Redesigning a nanobody against a DUF2849 domain-containing protein

The target, a DUF2849 domain-containing protein from Hyphomicrobiales: MKVITANRLLDGEAVWLGANVTWVERLAFAEVYEGKEAVADALTVARQAEADQKIVGAYDMDVTVEDGVIAAKRLRERIRAAGPTTHPQLGKQSGLASA

The starting nanobody, numbered sequentially along its chain: DVQLVESGGGLVQPGGSLRLSCAASGDTSSILAMGWYRQAPGKQRELVATITSRGRLFYADSVKGRFTISRDNAKNTVYLQMNSLRPEDTAVYYCNALTADDDGNYYDYWGQGTLVTVSS

Backbone model:
């Protein structure tokens, strides 16, 4: 299972591709893709957003989903998802991600 | 591995047309999307157009209405029809293929590029 992640061009914030071609600031709100074709379509959407100068550095990342909770598989991505935000009032840290 | 060979580039006057072709060979069953990027001297490579295995299309805003991407699945070939060419379209055009392996890794493959020059 995969989600698509990038950095927002405006402020460098870590973001994830959500429903309806939205870019969300929390991994918990990301759209989860399963299967090669679904991930490829999502990557194409992300590359369009990059070409439209909304985000940079889009890539797929591995996740697990347990009881509706999305978790990054790799340590780098867990750290990035829990990292500081340029919008402190929005907060990226989640009690689930910090376990 | 996938190999990509571009053709159809050349010199054309503003307002003219060219058709680029990109033939894929090798592990073509792993291809999930094909498309075109371009790079002008001193600039970053930019996405021009993409077609996915499900038939989804993307065009950069700068080429919408002038460029058309299409695919011949029997030949593993994609085409870029470029109409109403402008000097700003001058670039090396690279074919790209997005593939996936069985372990869930995604890879980009690139052709060698074909030069398009739009000049009066």

All structures here are computed, and the effect of each change is inferred from those predictions rather than measured.

The first mutant, Arg56Ile with Asn96Thr, is predicted to bind about as well as the starting design. In the binder's CDR2, Arg56 rests against target Asp41, and isoleucine keeps that contact without the charge. In CDR3, Asn96 only grazes target Arg47, so little is lost when threonine lets go of it. The starting design remains the running best.

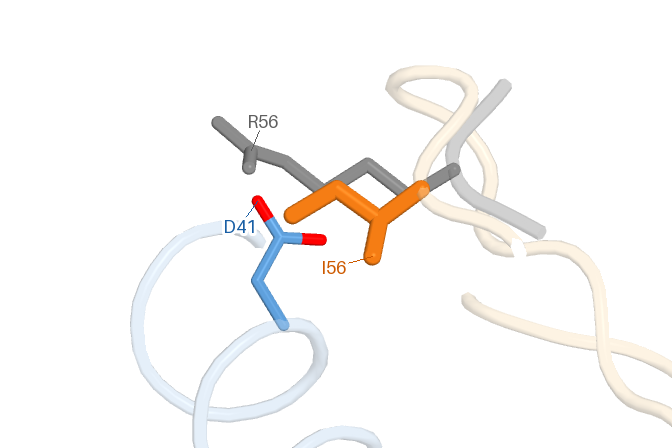
Arg56Ile beside target Asp41, with the old side chain in gray, the new one in orange and the target in blue. Each close-up shows one of several predicted models, with close polar atoms joined by dashes; only those that persist from model to model count as bonds in the text.

Against the target, Phe58Ile with Asp108Asn makes for a far worse predicted binder. Binder Phe58 lies on target Thr44 and Gln48, while binder Asp108 forms a salt bridge with target Arg47. The mutant cannot be placed reliably, so there are no new contacts to read. Losing the ring, the charge or both could be responsible.

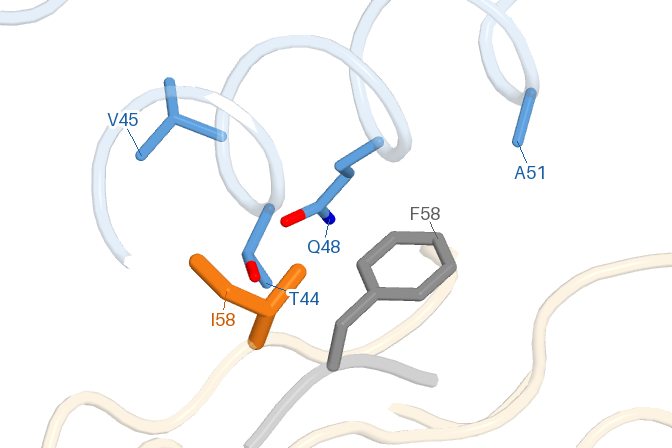
Phe58Ile with target Thr44, Val45, Gln48 and Ala51.

I'd call Leu98Ile with Gly104Leu a heavy loss for predicted binding. In CDR3, Leu98 covers target Ala40 and Leu43, and Gly104 makes a backbone hydrogen bond to target Lys2. No convincing bound arrangement emerges for the mutant. Branching nearer the backbone may spoil the fit at 98, or a greasy side chain at 104 may sit poorly near the lysine.

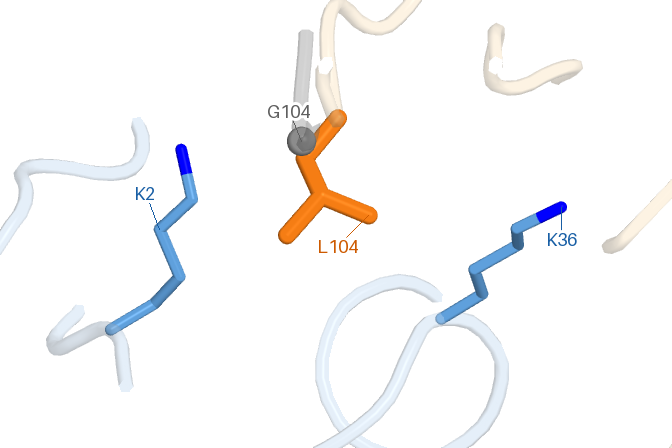
Gly104Leu with target Lys2 and Lys36.

After Ala33Ser and Thr52Val, modelled binding is sharply reduced. Ala33 in CDR1 just brushes target Thr44, whereas Thr52 in CDR2 sits against it and hydrogen-bonds to target Asp41. Valine has threonine's shape without its hydroxyl, and serine adds a hydroxyl where there was none. With the mutant's placement uncertain, I can't assign the damage to either.

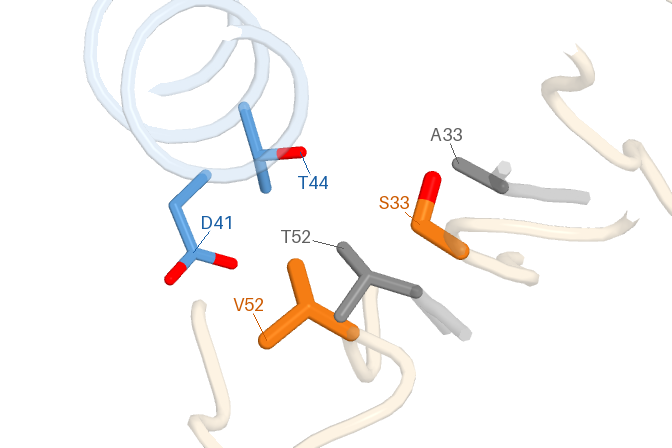
Thr52Val and Ala33Ser with target Asp41 and Thr44.

For Leu98Trp with Tyr106Phe, the computation gives much weaker binding. Binder Leu98 and Tyr106 meet over target Leu43, and the tyrosine also reaches target Val39 and Asp60. Tryptophan may be too large for this patch, and phenylalanine gives up a polar tip that could suit its acidic edge. Both are guesses, since the mutant has no dependable docking.

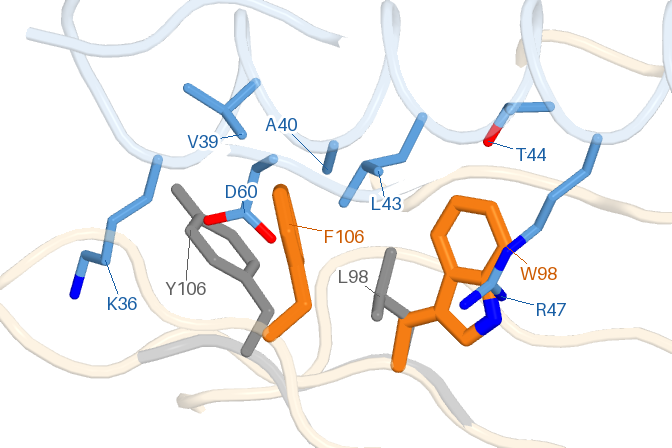
Tyr106Phe and Leu98Trp overlaid on the earlier design's pose, with target residues including Val39, Ala40, Leu43 and Asp60.

Thr50Asn with Arg54Thr is expected to bind far more loosely than the running best. Binder Thr50 touches target Thr44, and binder Arg54 lies along target Glu37 while forming a salt bridge with Asp41. Threonine has neither the reach nor the charge to copy that, but asparagine also alters the shape at 50, and the predicted complex is too uncertain to separate the effects.

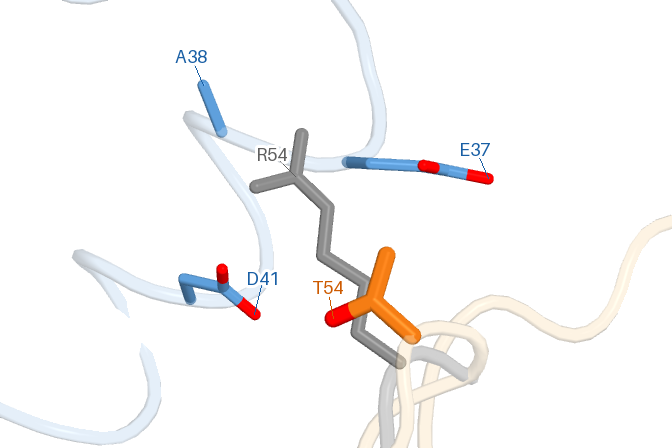
Arg54Thr with target Glu37, Ala38 and Asp41.

Arg54Ser with Asp108Pro makes for a much poorer binder in the prediction. The pair removes the charges that engage target Asp41 and Arg47, and proline also constrains the backbone of CDR3. The nanobody finds no trustworthy position, perhaps because CDR2 and CDR3 are disturbed together.

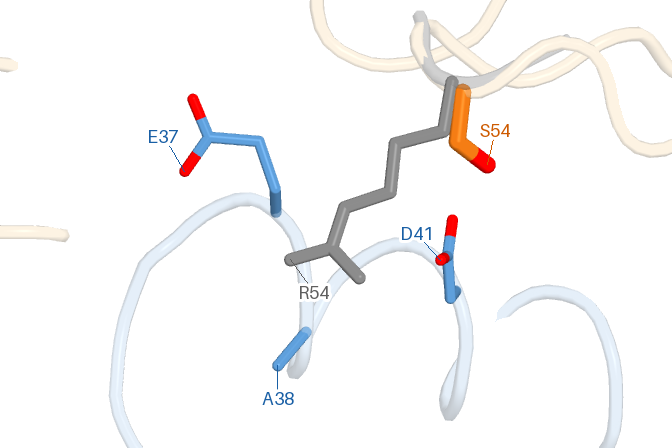
Arg54Ser overlaid on the earlier design's pose, with target Glu37, Ala38 and Asp41.

I'd call Ser53Asn with Gly104Asn a winner for predicted binding, and both are carried forward in the new running best. The local contacts don't explain it: binder residue 53 still only skims target Glu37, and Asn104 keeps the backbone hydrogen bond to target Lys2. Elsewhere, binder Arg56 gains a contact with target Val45, so CDR2 may settle a little differently. Neither change can take the credit alone.

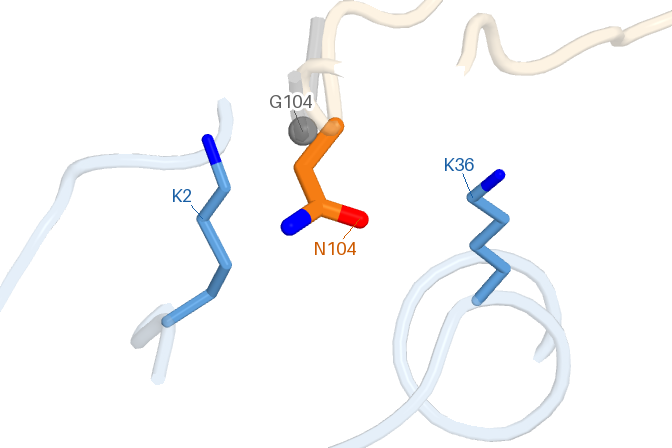
Gly104Asn with target Lys2 and Lys36.

After Thr52Ser and Asn96Asp, predicted binding is reduced. Binder Ser52 keeps the hydrogen bond to target Asp41 but loses threonine's packing against Asp41 and Thr44. Binder Asp96 turns a glancing contact with target Arg47 into a salt bridge. That arginine already has binder Asp108 as a partner, so another acid may add too little to offset the lost packing.

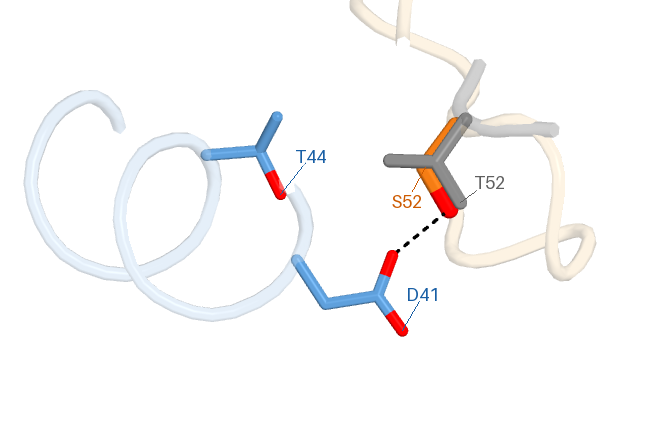
Thr52Ser with target Asp41 and Thr44.

Computed binding for Arg56Ile with Asp108Glu is far weaker. Binder Ile56 stays on target Asp41 but loses Val45, while binder Glu108 still bridges to target Arg47. Arg56Ile was tolerated in the first mutant, which casts suspicion on glutamate's extra length. However, the background and the accompanying change differ, and there is now a Val45 contact to lose.

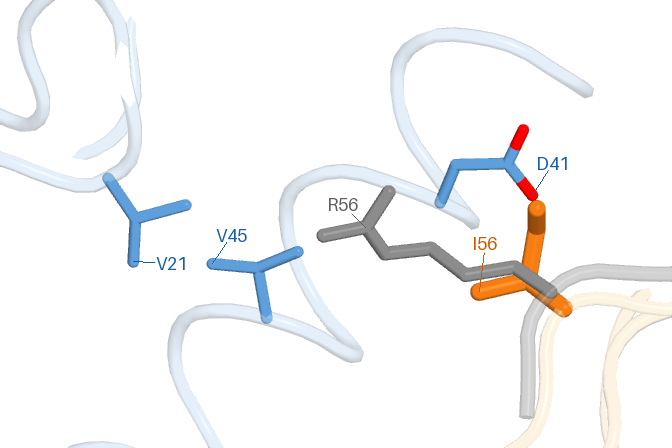
Arg56Ile with target Val21, Asp41 and Val45.

Thr52Val with Arg54Ala is about level with the running best in predicted binding, and is not kept. Binder Val52 holds on to target Thr44 but loses the hydrogen bond to Asp41, and Ala54 makes no lasting contact. Binder Arg56, however, takes over the salt bridge to target Asp41. That handover plausibly compensates, so neither the hydroxyl at 52 nor the arginine at 54 looks indispensable in this background.

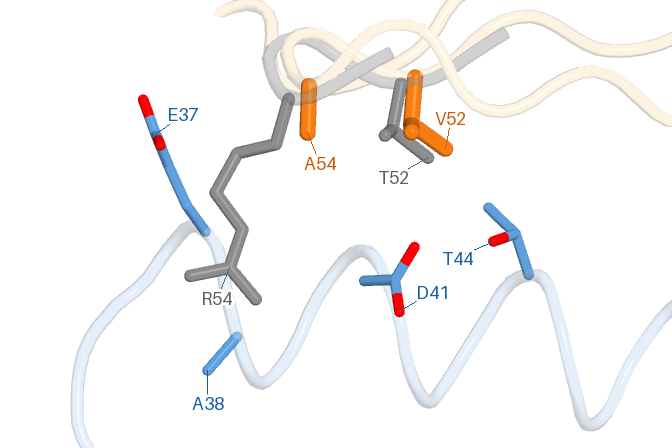
Thr52Val and Arg54Ala with target Glu37, Ala38, Asp41 and Thr44.

Against the target, Phe58Ile with Asp108Glu makes for a far worse modelled binder. The contacts give little warning: binder Ile58 touches target Thr44 as well as the Gln48 that phenylalanine covers in the running best, and Glu108 retains the bridge to target Arg47. Both mutants carrying Glu108 fare very badly, which suggests that the geometry of this bridge matters, although the change is never tested alone.

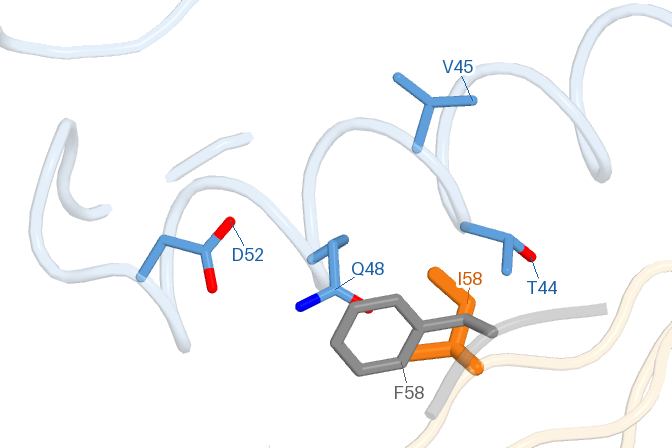
Phe58Ile with target Thr44, Val45, Gln48 and Asp52.

I'd count Arg54Lys with Leu57Asp as a loss for predicted binding. Binder Arg54 lies across target Glu37 and Ala38 and pairs with Asp41, whereas lysine pairs with Glu37 and gives up the rest. Binder Arg56 also slips off target Val45. Neither leucine nor aspartate at 57 engages the target steadily, though the new charge could affect the loop indirectly.

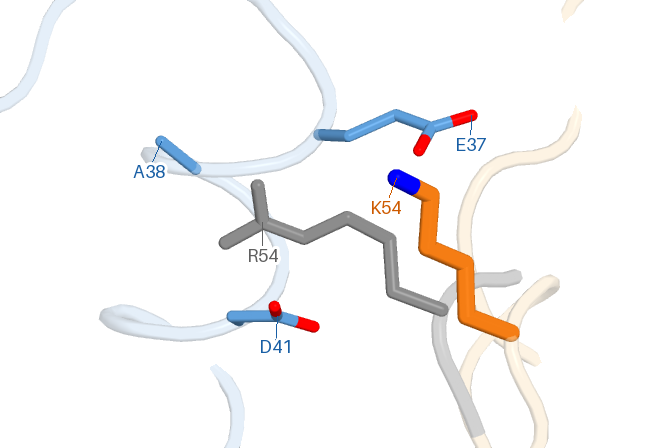
Arg54Lys with target Glu37, Ala38 and Asp41.

With Ala33Val and Phe58Tyr, binding is expected to fall. Binder Val33 now presses on target Ala40 and Thr44, and the ring at 58 shifts from target Gln48 to Thr44 and Val45. Meanwhile binder Thr52, Arg54 and Arg56 lose their packing on target Thr44, Ala38 and Val45, respectively. The added bulk seems to gain contacts at its neighbours' expense.

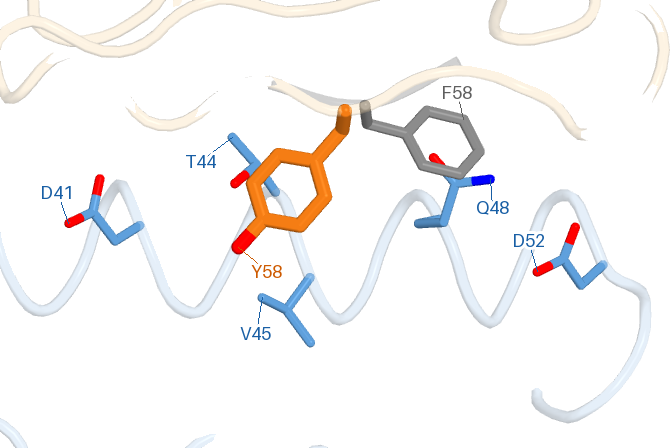
Phe58Tyr with target Asp41, Thr44, Val45, Gln48 and Asp52.

The calculation for Ala33Val with Phe58Gln gives weaker binding. Binder Val33 again reaches target Ala40 and Thr44, and Gln58 lies against target Thr44 and Gln48, so the contacts don't account for the drop. Val33 is shared with the previous mutant and is a reasonable suspect, but both mutants also put a more polar side chain at 58.

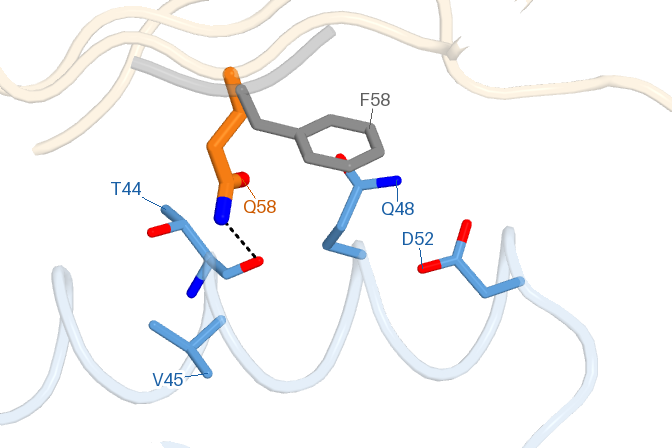
Phe58Gln with target Thr44, Val45, Gln48 and Asp52.

Arg54Lys with Asp101Glu is predicted to be looser than the running best. Binder Lys54 hardly reaches target Glu37 and Asp41, and Arg56 comes off target Asp41 and Val45. In CDR3, residue 101 loses its backbone hydrogen bond to target Lys36, and Asp102 loses its salt bridge to the same lysine. New contacts from binder Asp103 to target Gly35 and Lys36, and from binder Tyr59 to target Gln48, apparently do not make up for this.

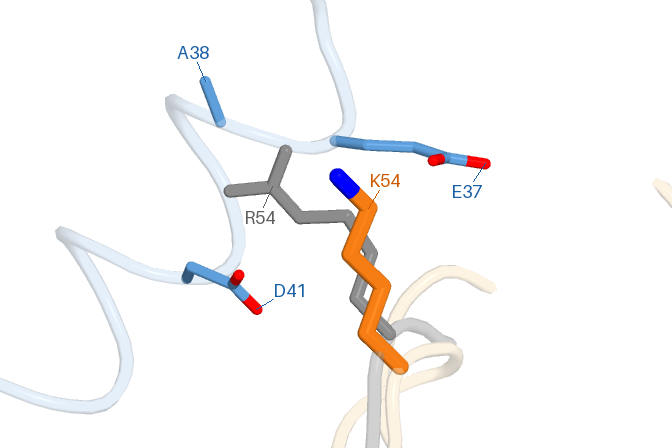
Arg54Lys beside target Glu37, Ala38 and Asp41.

Tyr106Gln with Asp108Val makes for a much worse predicted binder. Glutamine removes the broad ring that covers target Val39, Leu43 and Asp60, and valine cannot form a salt bridge with target Arg47. The mutant has no reliable placement, which fits the idea that this end of CDR3 anchors the nanobody.

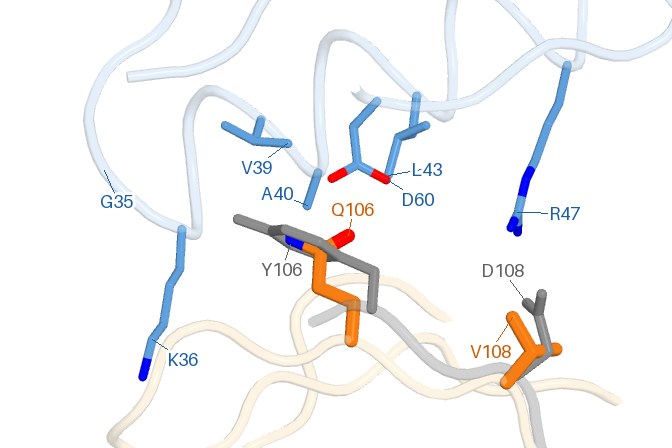
Tyr106Gln and Asp108Val overlaid on the earlier design's pose, with target residues including Val39, Leu43, Arg47 and Asp60.

I'd call Thr50Gly with Phe58Val a win for predicted binding, and both changes are kept. Binder Thr50 only grazes target Thr44 in the running best, as does the glycine that replaces it. Binder Val58 nestles against target Thr44, Val45 and Gln48, where phenylalanine rested on Gln48 alone. Binder Tyr37 gains a hydrogen bond to target Arg47, and binder Tyr59 and Asp61 gain backbone hydrogen bonds to target Gln48 and Asp52, respectively, though binder Leu47 leaves target Ala51. My reading is that the smaller side chains together let the target helix seat better against CDR2 and the framework.

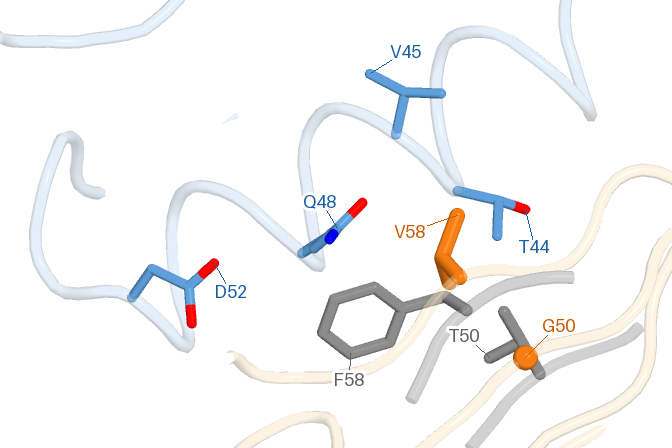
Phe58Val and Thr50Gly with target Thr44, Val45, Gln48 and Asp52.

That mutant is the best design overall. It carries Thr50Gly, Ser53Asn, Phe58Val and Gly104Asn, has a confidently modelled interface, and is predicted to bind far better than the starting nanobody.

Its sequence: DVQLVESGGGLVQPGGSLRLSCAASGDTSSILAMGWYRQAPGKQRELVAGITNRGRLVYADSVKGRFTISRDNAKNTVYLQMNSLRPEDTAVYYCNALTADDDNNYYDYWGQGTLVTVSS

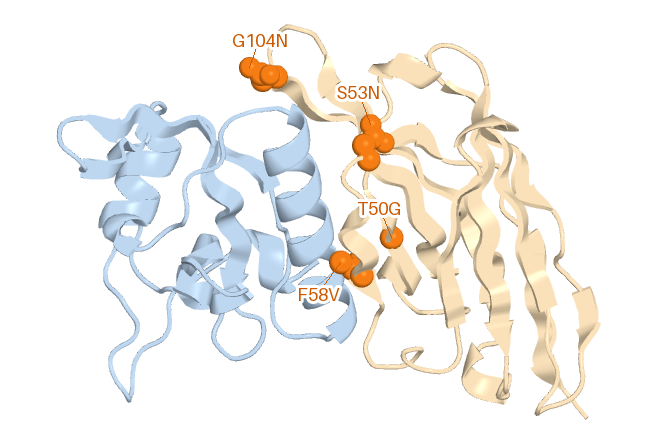
The whole final complex, with the target in pale blue, the binder in pale orange and the side chains that differ from the start as orange spheres.

The predictions favor a binder that follows the target's helix from Lys36 to Asp52, covering its nonpolar patches and pairing with its charges. In CDR3, that means leucine at 98 over target Ala40 and Leu43, tyrosine at 106 over target Lys36, Val39, Leu43 and Asp60, and aspartate at 108 facing target Arg47. Every mutant that alters one of these is predicted to be far worse, even with glutamate at 108, although each carries a second change. Binder Asp101 and Asp102 hold target Lys36, and asparagine at 104 preserves the backbone bond to target Lys2.

In CDR2, the predictions favor an arginine within reach of target Asp41. Arg54 does that job with support from Thr52, and Arg56 appears able to stand in, while both mutants with lysine at 54 lose ground. Farther along, the favored combination is glycine at 50 with a compact, nonpolar valine at 58, which comes with extra hydrogen bonds from binder Tyr37, Tyr59 and Asp61. The predictions give no encouragement to enlarging binder Ala33 or putting a polar side chain at 58, though those effects are not separated. They also warn against judging a change by its own new contacts, since an added salt bridge or extra packing can accompany weaker predicted binding overall.